# Mutating an antibody Fv against an MPN domain-containing protein

The target was an MPN domain-containing protein from an Acidobacteriota bacterium.

Target sequence: MIMLDGSAMSAIRRHAAAAYPQECCGALLGRADGRSRLVTAAWPLANTSQDDRQRRFTIGPRDYLNVEARALDEGVSLLGFYHSHPDAAAEPSQYDLLHAWPNIDYIIVSVVRAAPADVTCWRLRDDRVAFAREEIQWRPES

Starting Fv, numbered sequentially along each chain: VH: EVQLVESGGGLIQPGGSLRLSCVVSGFTISRYWMSWIRQAPGKGLEWVSVISFRGMTLYADSVKGRFTISRDSSQNTLYLQMNSLRAEDTAVYYCARDRVGLDAWGQGTLVTVSS VL: DIQMTQSPSPLSASVGDRVTITCQASQDISKYLNWYQQKPGKAPKLLIHDASTLQAGVPSRFSGSGSGTDFTFTISSLQPEDIATYYCQQSYEFPYTFGGGTKVEIK

Folding the sequences together gives this model.
Amino acid sequence: MIMLDGSAMSAIRRHAAAAYPQECCGALLGRADGRSRLVTAAWPLANTSQDDRQRRFTIGPRDYLNVEARALDEGVSLLGFYHSHPDAAAEPSQYDLLHAWPNIDYIIVSVVRAAPADVTCWRLRDDRVAFAREEIQWRPES
Amino acid sequence: EVQLVESGGGLIQPGGSLRLSCVVSGFTISRYWMSWIRQAPGKGLEWVSVISFRGMTLYADSVKGRFTISRDSSQNTLYLQMNSLRAEDTAVYYCARDRVGLDAWGQGTLVTVSS
Amino acid sequence: DIQMTQSPSPLSASVGDRVTITCQASQDISKYLNWYQQKPGKAPKLLIHDASTLQAGVPSRFSGSGSGTDFTFTISSLQPEDIATYYCQQSYEFPYTFGGGTKVEIK
């Protein structure tokens, strides 16, 4: 299960709305405690995909490495990535599957007519054939 | 001073196994992505494998299922276990740190796979 | 996999010449292109990362430019110590892939 602080979820939803009609992406930072993951911050990343940015995003080795290094320096862990699906369901696409990193969480935010809607979380299976759905919750921002 | 020193290369028959080591000083390997790169004699460079901060591993298709990258952070050492070796695995094997690119390299260790 | 095509190979030039090596990627790789120098019997050395950023300690006669699919590496005034093979490498995605190399020789 993954849990988000309200400020992290609000930051993700704001970023997704602001990037509409393009896909946004970013990193999920926090801590893991056994099988529980708590996201305490979201760091926006530039979408460097060279395909249709409305339907595509890419996290390359350079971005992954830079985020991990920054997380280490700030005393937090890289838990995963998020991206948005403009006018589409919050479900991973085949493009997402082909470009997924193992052993991290993927949060997908559906954005319908510039408004954030459904939020889901996924992890790549060990065989890399498909995503498995993860339970996701978040706290209200106080 | 940053140093990477590979060892464990040698002559081996096809189907054999070798374990390469890369002993690192001047930085902590668990804080960096670490890669193995190989170069067949007189040929260009080929990326083989990487291990990330958190121990995520990836492999070139040509070695997947046969090679295993690992590390021992307490000894600051990177490993490459090579099984089911083939003639086309003959190369100098380099370990490298990946930070802004492959910005620190060892001098390499030669693996020769020959009957 | 992303194919990297490097030219010329080989290249002969005189000391003091401007040397230009090109690298073409089979798809858009943004700025994620590195240049390495390898002298005979030695490991490669990173000179330039992210297309144009020089590593600390690399002489200013070396430069890089480009984005997308077409990249250029330049030595503004070739020195005898620059005799080496030069490789481009994309870091846009795994597997990392290298160009075939350009051996630079003195006439």

All structures and binding outcomes here were computed predictions, and none was measured.

## Round 1: VL F94Y

VL F94Y added a hydroxyl to a CDR-L3 phenylalanine. Its contacts were unknown, because the starting design, the first reference, could not be placed reliably on the target. Set against that reference, the variant was a weaker predicted binder. Its placement was also uncertain, so no contact explained the loss.

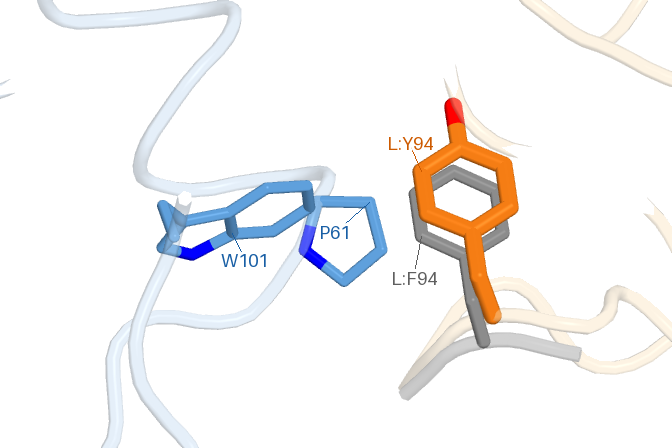
VL F94Y with target P61 and W101, showing the old side chain in gray, the new one in orange and target residues in blue. These views use one predicted model apiece and draw its polar contacts as dashes; the discussion ignores those that don't recur across predictions.

## Round 2: VH W33F

VH W33F put a smaller aromatic ring in CDR-H1, where the tryptophan's partners were still undefined. The variant lost predicted affinity. No dependable pose emerged, leaving the reduced ring surface and missing indole NH as possible causes only.

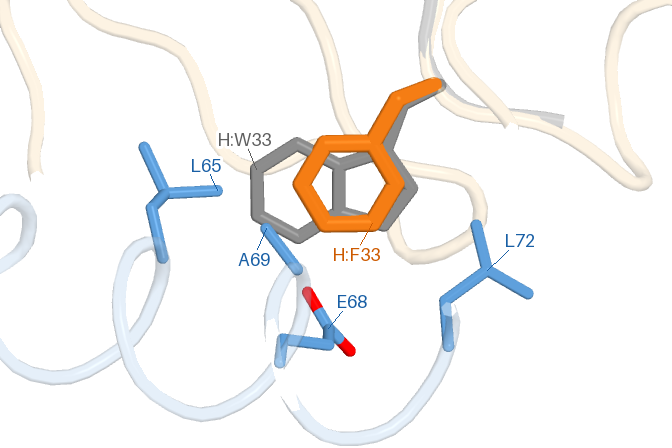
VH W33F with target L65, E68, A69 and L72, the old binder superimposed on the new pose.

## Round 3: VH L58I

VH L58I moved the branch point of a CDR-H2 side chain with no established contacts. Its effect was to leave predicted binding about as it was, and leucine stayed. The complex remained uncertain, but the two similarly sized hydrophobic residues seemed interchangeable.

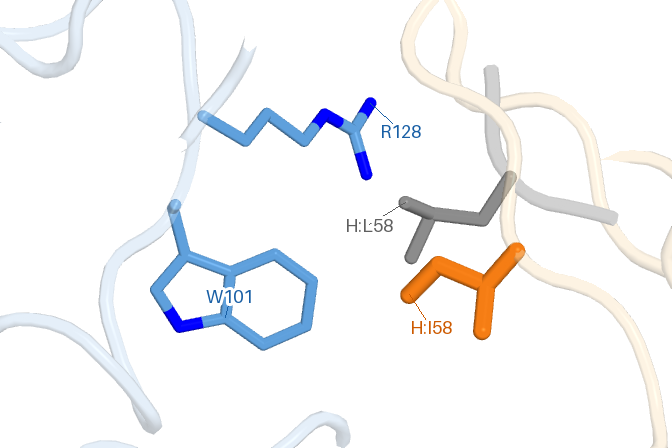
VH L58I with target W101 and R128.

## Round 4: VH L58S

VH L58S made the same leucine small and polar. Modelled with the target, the variant was seemingly a weaker binder. It had no trustworthy pose, although the contrast with isoleucine suggested that hydrophobic bulk mattered here.

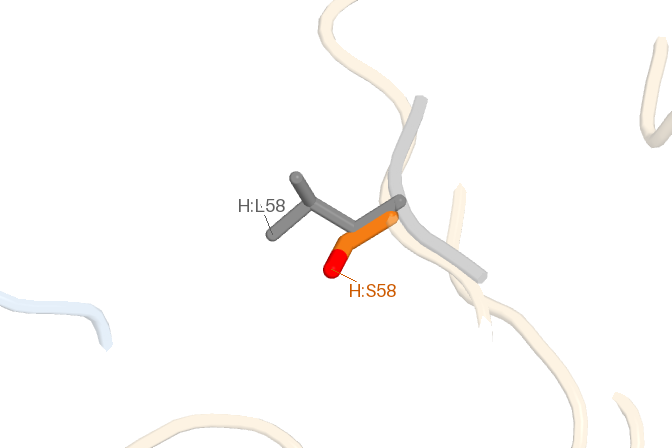
VH L58S, the old binder superimposed on the new pose, with no target residue near enough to draw.

## Round 5: VH S52L

VH S52L replaced a CDR-H2 serine, its contacts also unknown, with a larger, nonpolar residue. This binder was predicted to bind more strongly and became the reference. The complex now had a credible pose, in which VH L52 lay against Y64 on a target helix. Covering that aromatic ring with a hydrophobic side chain probably helped to settle the interface.

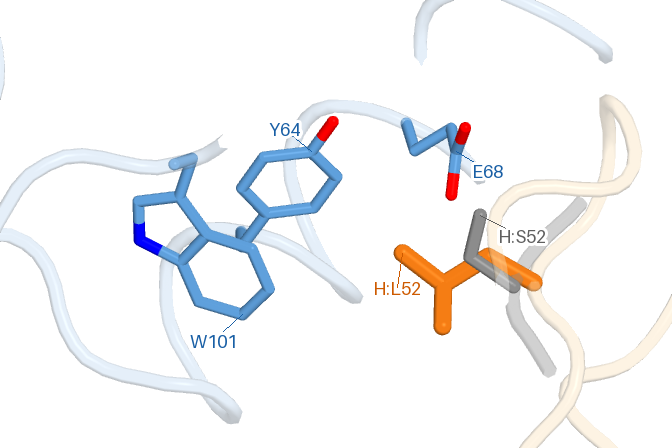
VH S52L with target Y64, E68 and W101.

## Round 6: VH W33L

VH W33L replaced a tryptophan that, in the new reference, packed against target P61, Y64 and L65 and hydrogen-bonded to target E68. The prediction was that this variant might well bind less tightly. It could no longer be placed with confidence. Leucine kept the hydrophobic character, but presumably could not replace the broad ring or its hydrogen-bond donor.

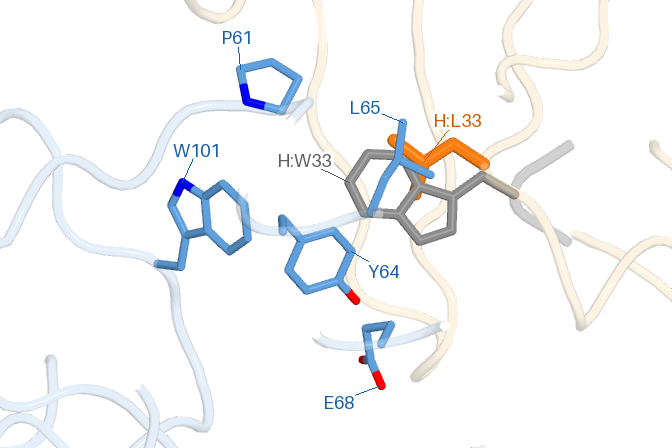
VH W33L with target P61, Y64, L65, E68 and W101.

## Round 7: VH L52Y

VH L52Y exchanged the leucine resting on target Y64 for an aromatic residue. Compared with the reference, the variant was a far weaker predicted binder. The defined pose was lost too. Although two tyrosines can stack, this site may have lacked room for a long, rigid side chain.

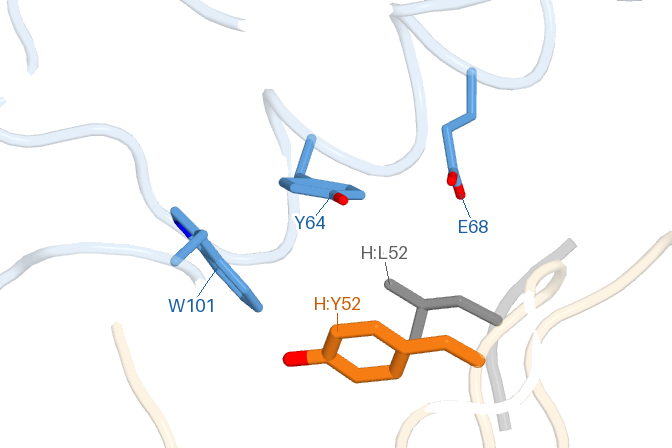
VH L52Y with target Y64, E68 and W101.

## Round 8: VH F53Y

VH F53Y added a hydroxyl to the CDR-H2 ring that lay against target E68 and A69. The variant lost affinity in the prediction. With its position unresolved, the cause was unclear, though a hydroxyl could have crowded the helix or been buried without a partner.

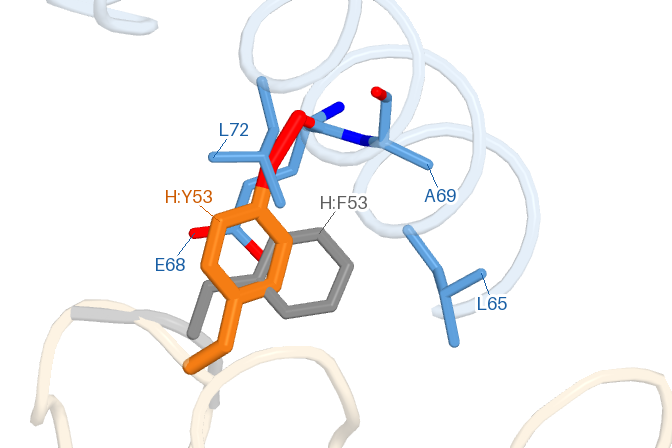
VH F53Y with target L65, E68, A69 and L72.

## Round 9: VH R54Q

VH R54Q put a shorter, neutral amide in place of a CDR-H2 arginine that only grazed target E68 and S77. What it did to predicted binding was strengthen it greatly, and the reference became VH S52L+R54Q.

VH Q54 packed against target E68, S77 and L78 and hydrogen-bonded to the L78 backbone. The backbones of VH Q54 and F53 also gained hydrogen bonds to target E68. Arginine near glutamate can look attractive on charge alone, but glutamine apparently had the length and geometry to seat the loop.

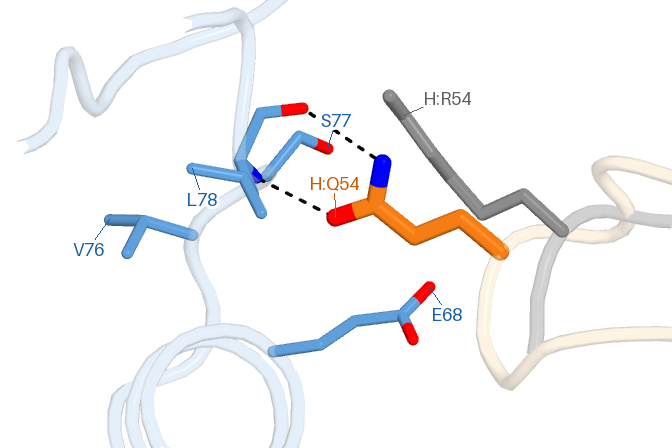
VH R54Q with target E68, V76, S77 and L78.

## Round 10: VH Q54S

VH Q54S shortened the polar side chain that reached target E68, S77 and L78. In the modelled complex, the variant appeared to be a weaker binder. Serine kept the backbone hydrogen bond to target E68 and added one from its hydroxyl, but lost the packing and the bond to target L78. Reaching that strand was probably worth more than another bond to the glutamate.

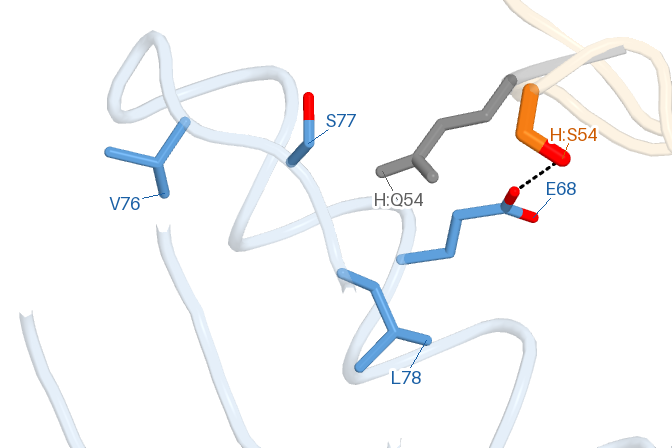
VH Q54S with target E68, V76, S77 and L78.

## Round 11: VL F94P

VL F94P replaced the CDR-L3 phenylalanine, now seen against target P61 and W101. This binder was predicted to bind far more weakly than the reference. No reliable pose remained. Proline offered less reach and restricted the backbone, so it may have distorted the loop as well as removing packing.

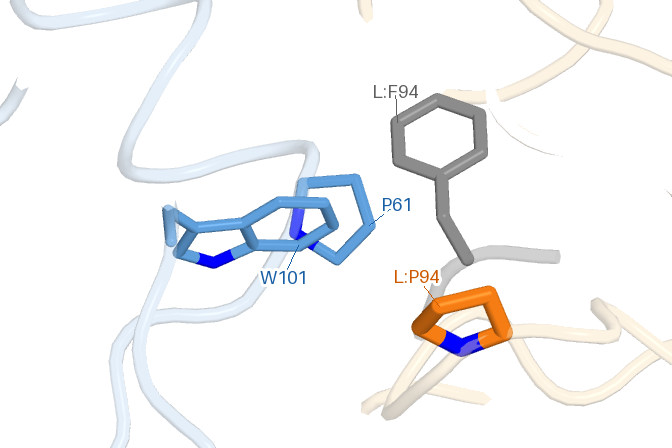
VL F94P with target P61 and W101.

## Round 12: VH L52I

VH L52I swapped the leucine on target Y64 for its β-branched isomer. Judging by the prediction, the variant might well bind less tightly. Isoleucine still touched target Y64 and also reached E68, so the contacts did not explain the loss. Branching closer to the backbone may have fitted less comfortably.

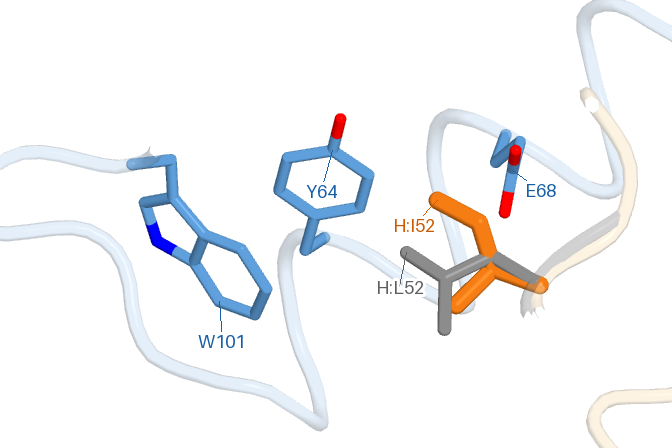
VH L52I with target Y64, E68 and W101.

## Round 13: VH F53I

VH F53I put an aliphatic residue where phenylalanine now packed against target L65, E68 and A69, its backbone bonded to E68. Set against the reference, the variant was a stronger predicted binder, and the mutation was carried forward.

Isoleucine kept the backbone bond and the packing on target E68 and A69, while trading L65 for L72. Elsewhere, VH K64 no longer sat close to the like-charged target R128. A better fit along the helix, reduced repulsion or both could have accounted for the gain.

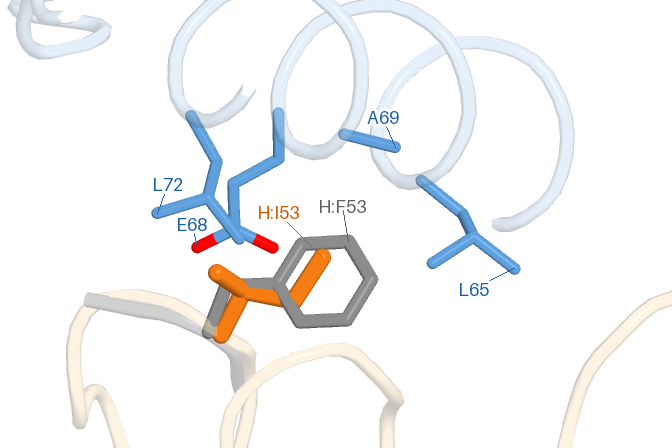
VH F53I with target L65, E68, A69 and L72.

## Round 14: VH W33V

VH W33V placed a small branched residue where tryptophan spanned target P61, Y64 and L65 and bonded to E68. The variant lost predicted affinity. Valine touched only target L65. Together with the phenylalanine and leucine results, this suggested a need for the indole's breadth, its NH or both.

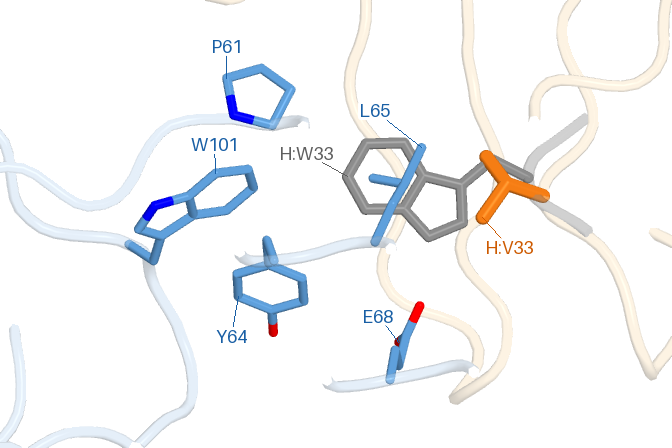
VH W33V with target P61, Y64, L65, E68 and W101.

## Round 15: VL S30Q

VL S30Q lengthened a CDR-L1 residue that had no consistent contact with the target. The mutation left predicted binding essentially as it was and was not kept. Glutamine merely brushed target Q50, probably too peripheral a contact to matter.

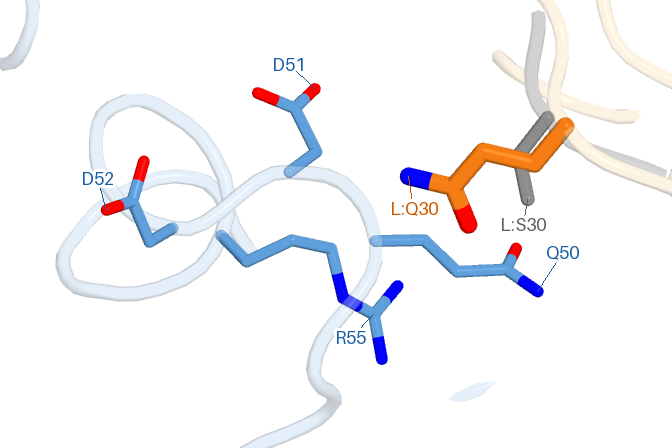
VL S30Q with target Q50, D51, D52 and R55.

## Round 16: VL F94L

VL F94L exchanged the ring touching target P61 and W101 for an aliphatic side chain. Modelled in the complex, the variant seemed no different as a binder, and phenylalanine stayed. Leucine retained target W101 but lost P61, while VH W33 gained packing on target W101, perhaps in compensation. Given the tyrosine and proline results, the position appeared to suit a fully nonpolar residue with an ordinary backbone.

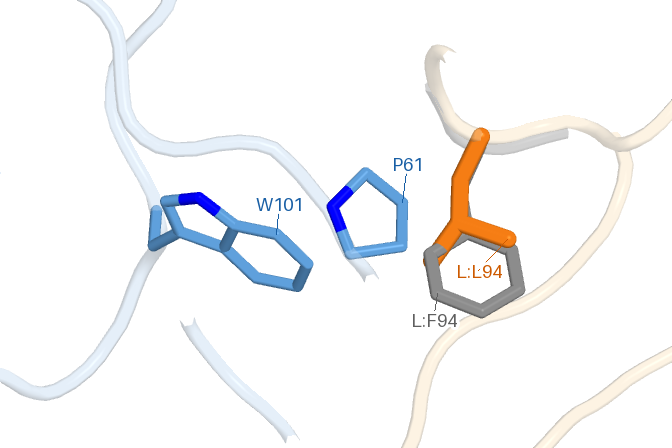
VL F94L with target P61 and W101.

## The final design: VH S52L+F53I+R54Q

The best design carried three CDR-H2 mutations. It had a confidently modelled interface and was predicted to bind far better than the start.

Final sequence: VH: EVQLVESGGGLIQPGGSLRLSCVVSGFTISRYWMSWIRQAPGKGLEWVSVILIQGMTLYADSVKGRFTISRDSSQNTLYLQMNSLRAEDTAVYYCARDRVGLDAWGQGTLVTVSS VL: DIQMTQSPSPLSASVGDRVTITCQASQDISKYLNWYQQKPGKAPKLLIHDASTLQAGVPSRFSGSGSGTDFTFTISSLQPEDIATYYCQQSYEFPYTFGGGTKVEIK

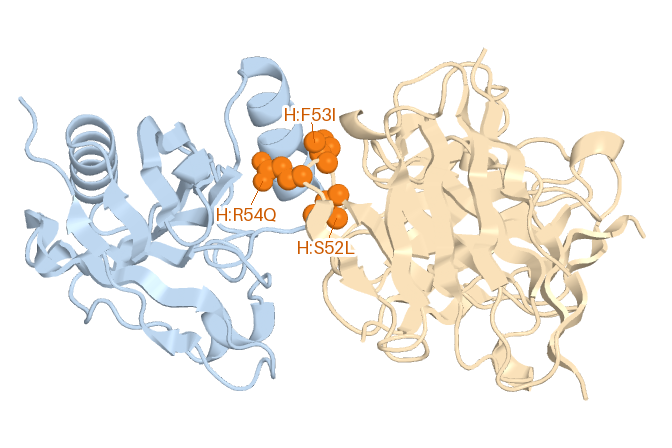
The whole final complex, with the target in pale blue, the binder in pale orange and the side chains changed by VH S52L+F53I+R54Q as orange spheres.

## What this target wanted from a binder

The predictions favored hydrophobic coverage of the target's helical surface from P61 to L72, combined with hydrogen bonds to its E68. Tryptophan at VH 33 supplied both. Leucine suited VH 52, against target Y64, and isoleucine suited VH 53, against target E68, A69 and L72. Glutamine at VH 54 reached the target L78 backbone, while the CDR-H2 backbone held target E68.

Nonpolar side chains also covered the target's W101 and P102 loop, through VH M56, VH L58 and VL F94. Isoleucine was tolerated at VH 58 and leucine at VL 94. Other modelled contacts were never tested by mutation: target R62 formed a salt bridge with VL D50, packed against VL Y32 and VH V100, and bonded to the V100 backbone. VH R31 paired with target D73, and VL Y96 lay against target P61.

The predictions disfavored smaller residues at VH 33, serine at VH 52, 54 or 58, isoleucine at VH 52, arginine at VH 54 and proline at VL 94. Tyrosine fared poorly wherever it was introduced, at VH 52, VH 53 and VL 94. Overall, they favored matching each side chain's shape and reach to its site over simply adding bulk or complementary charge.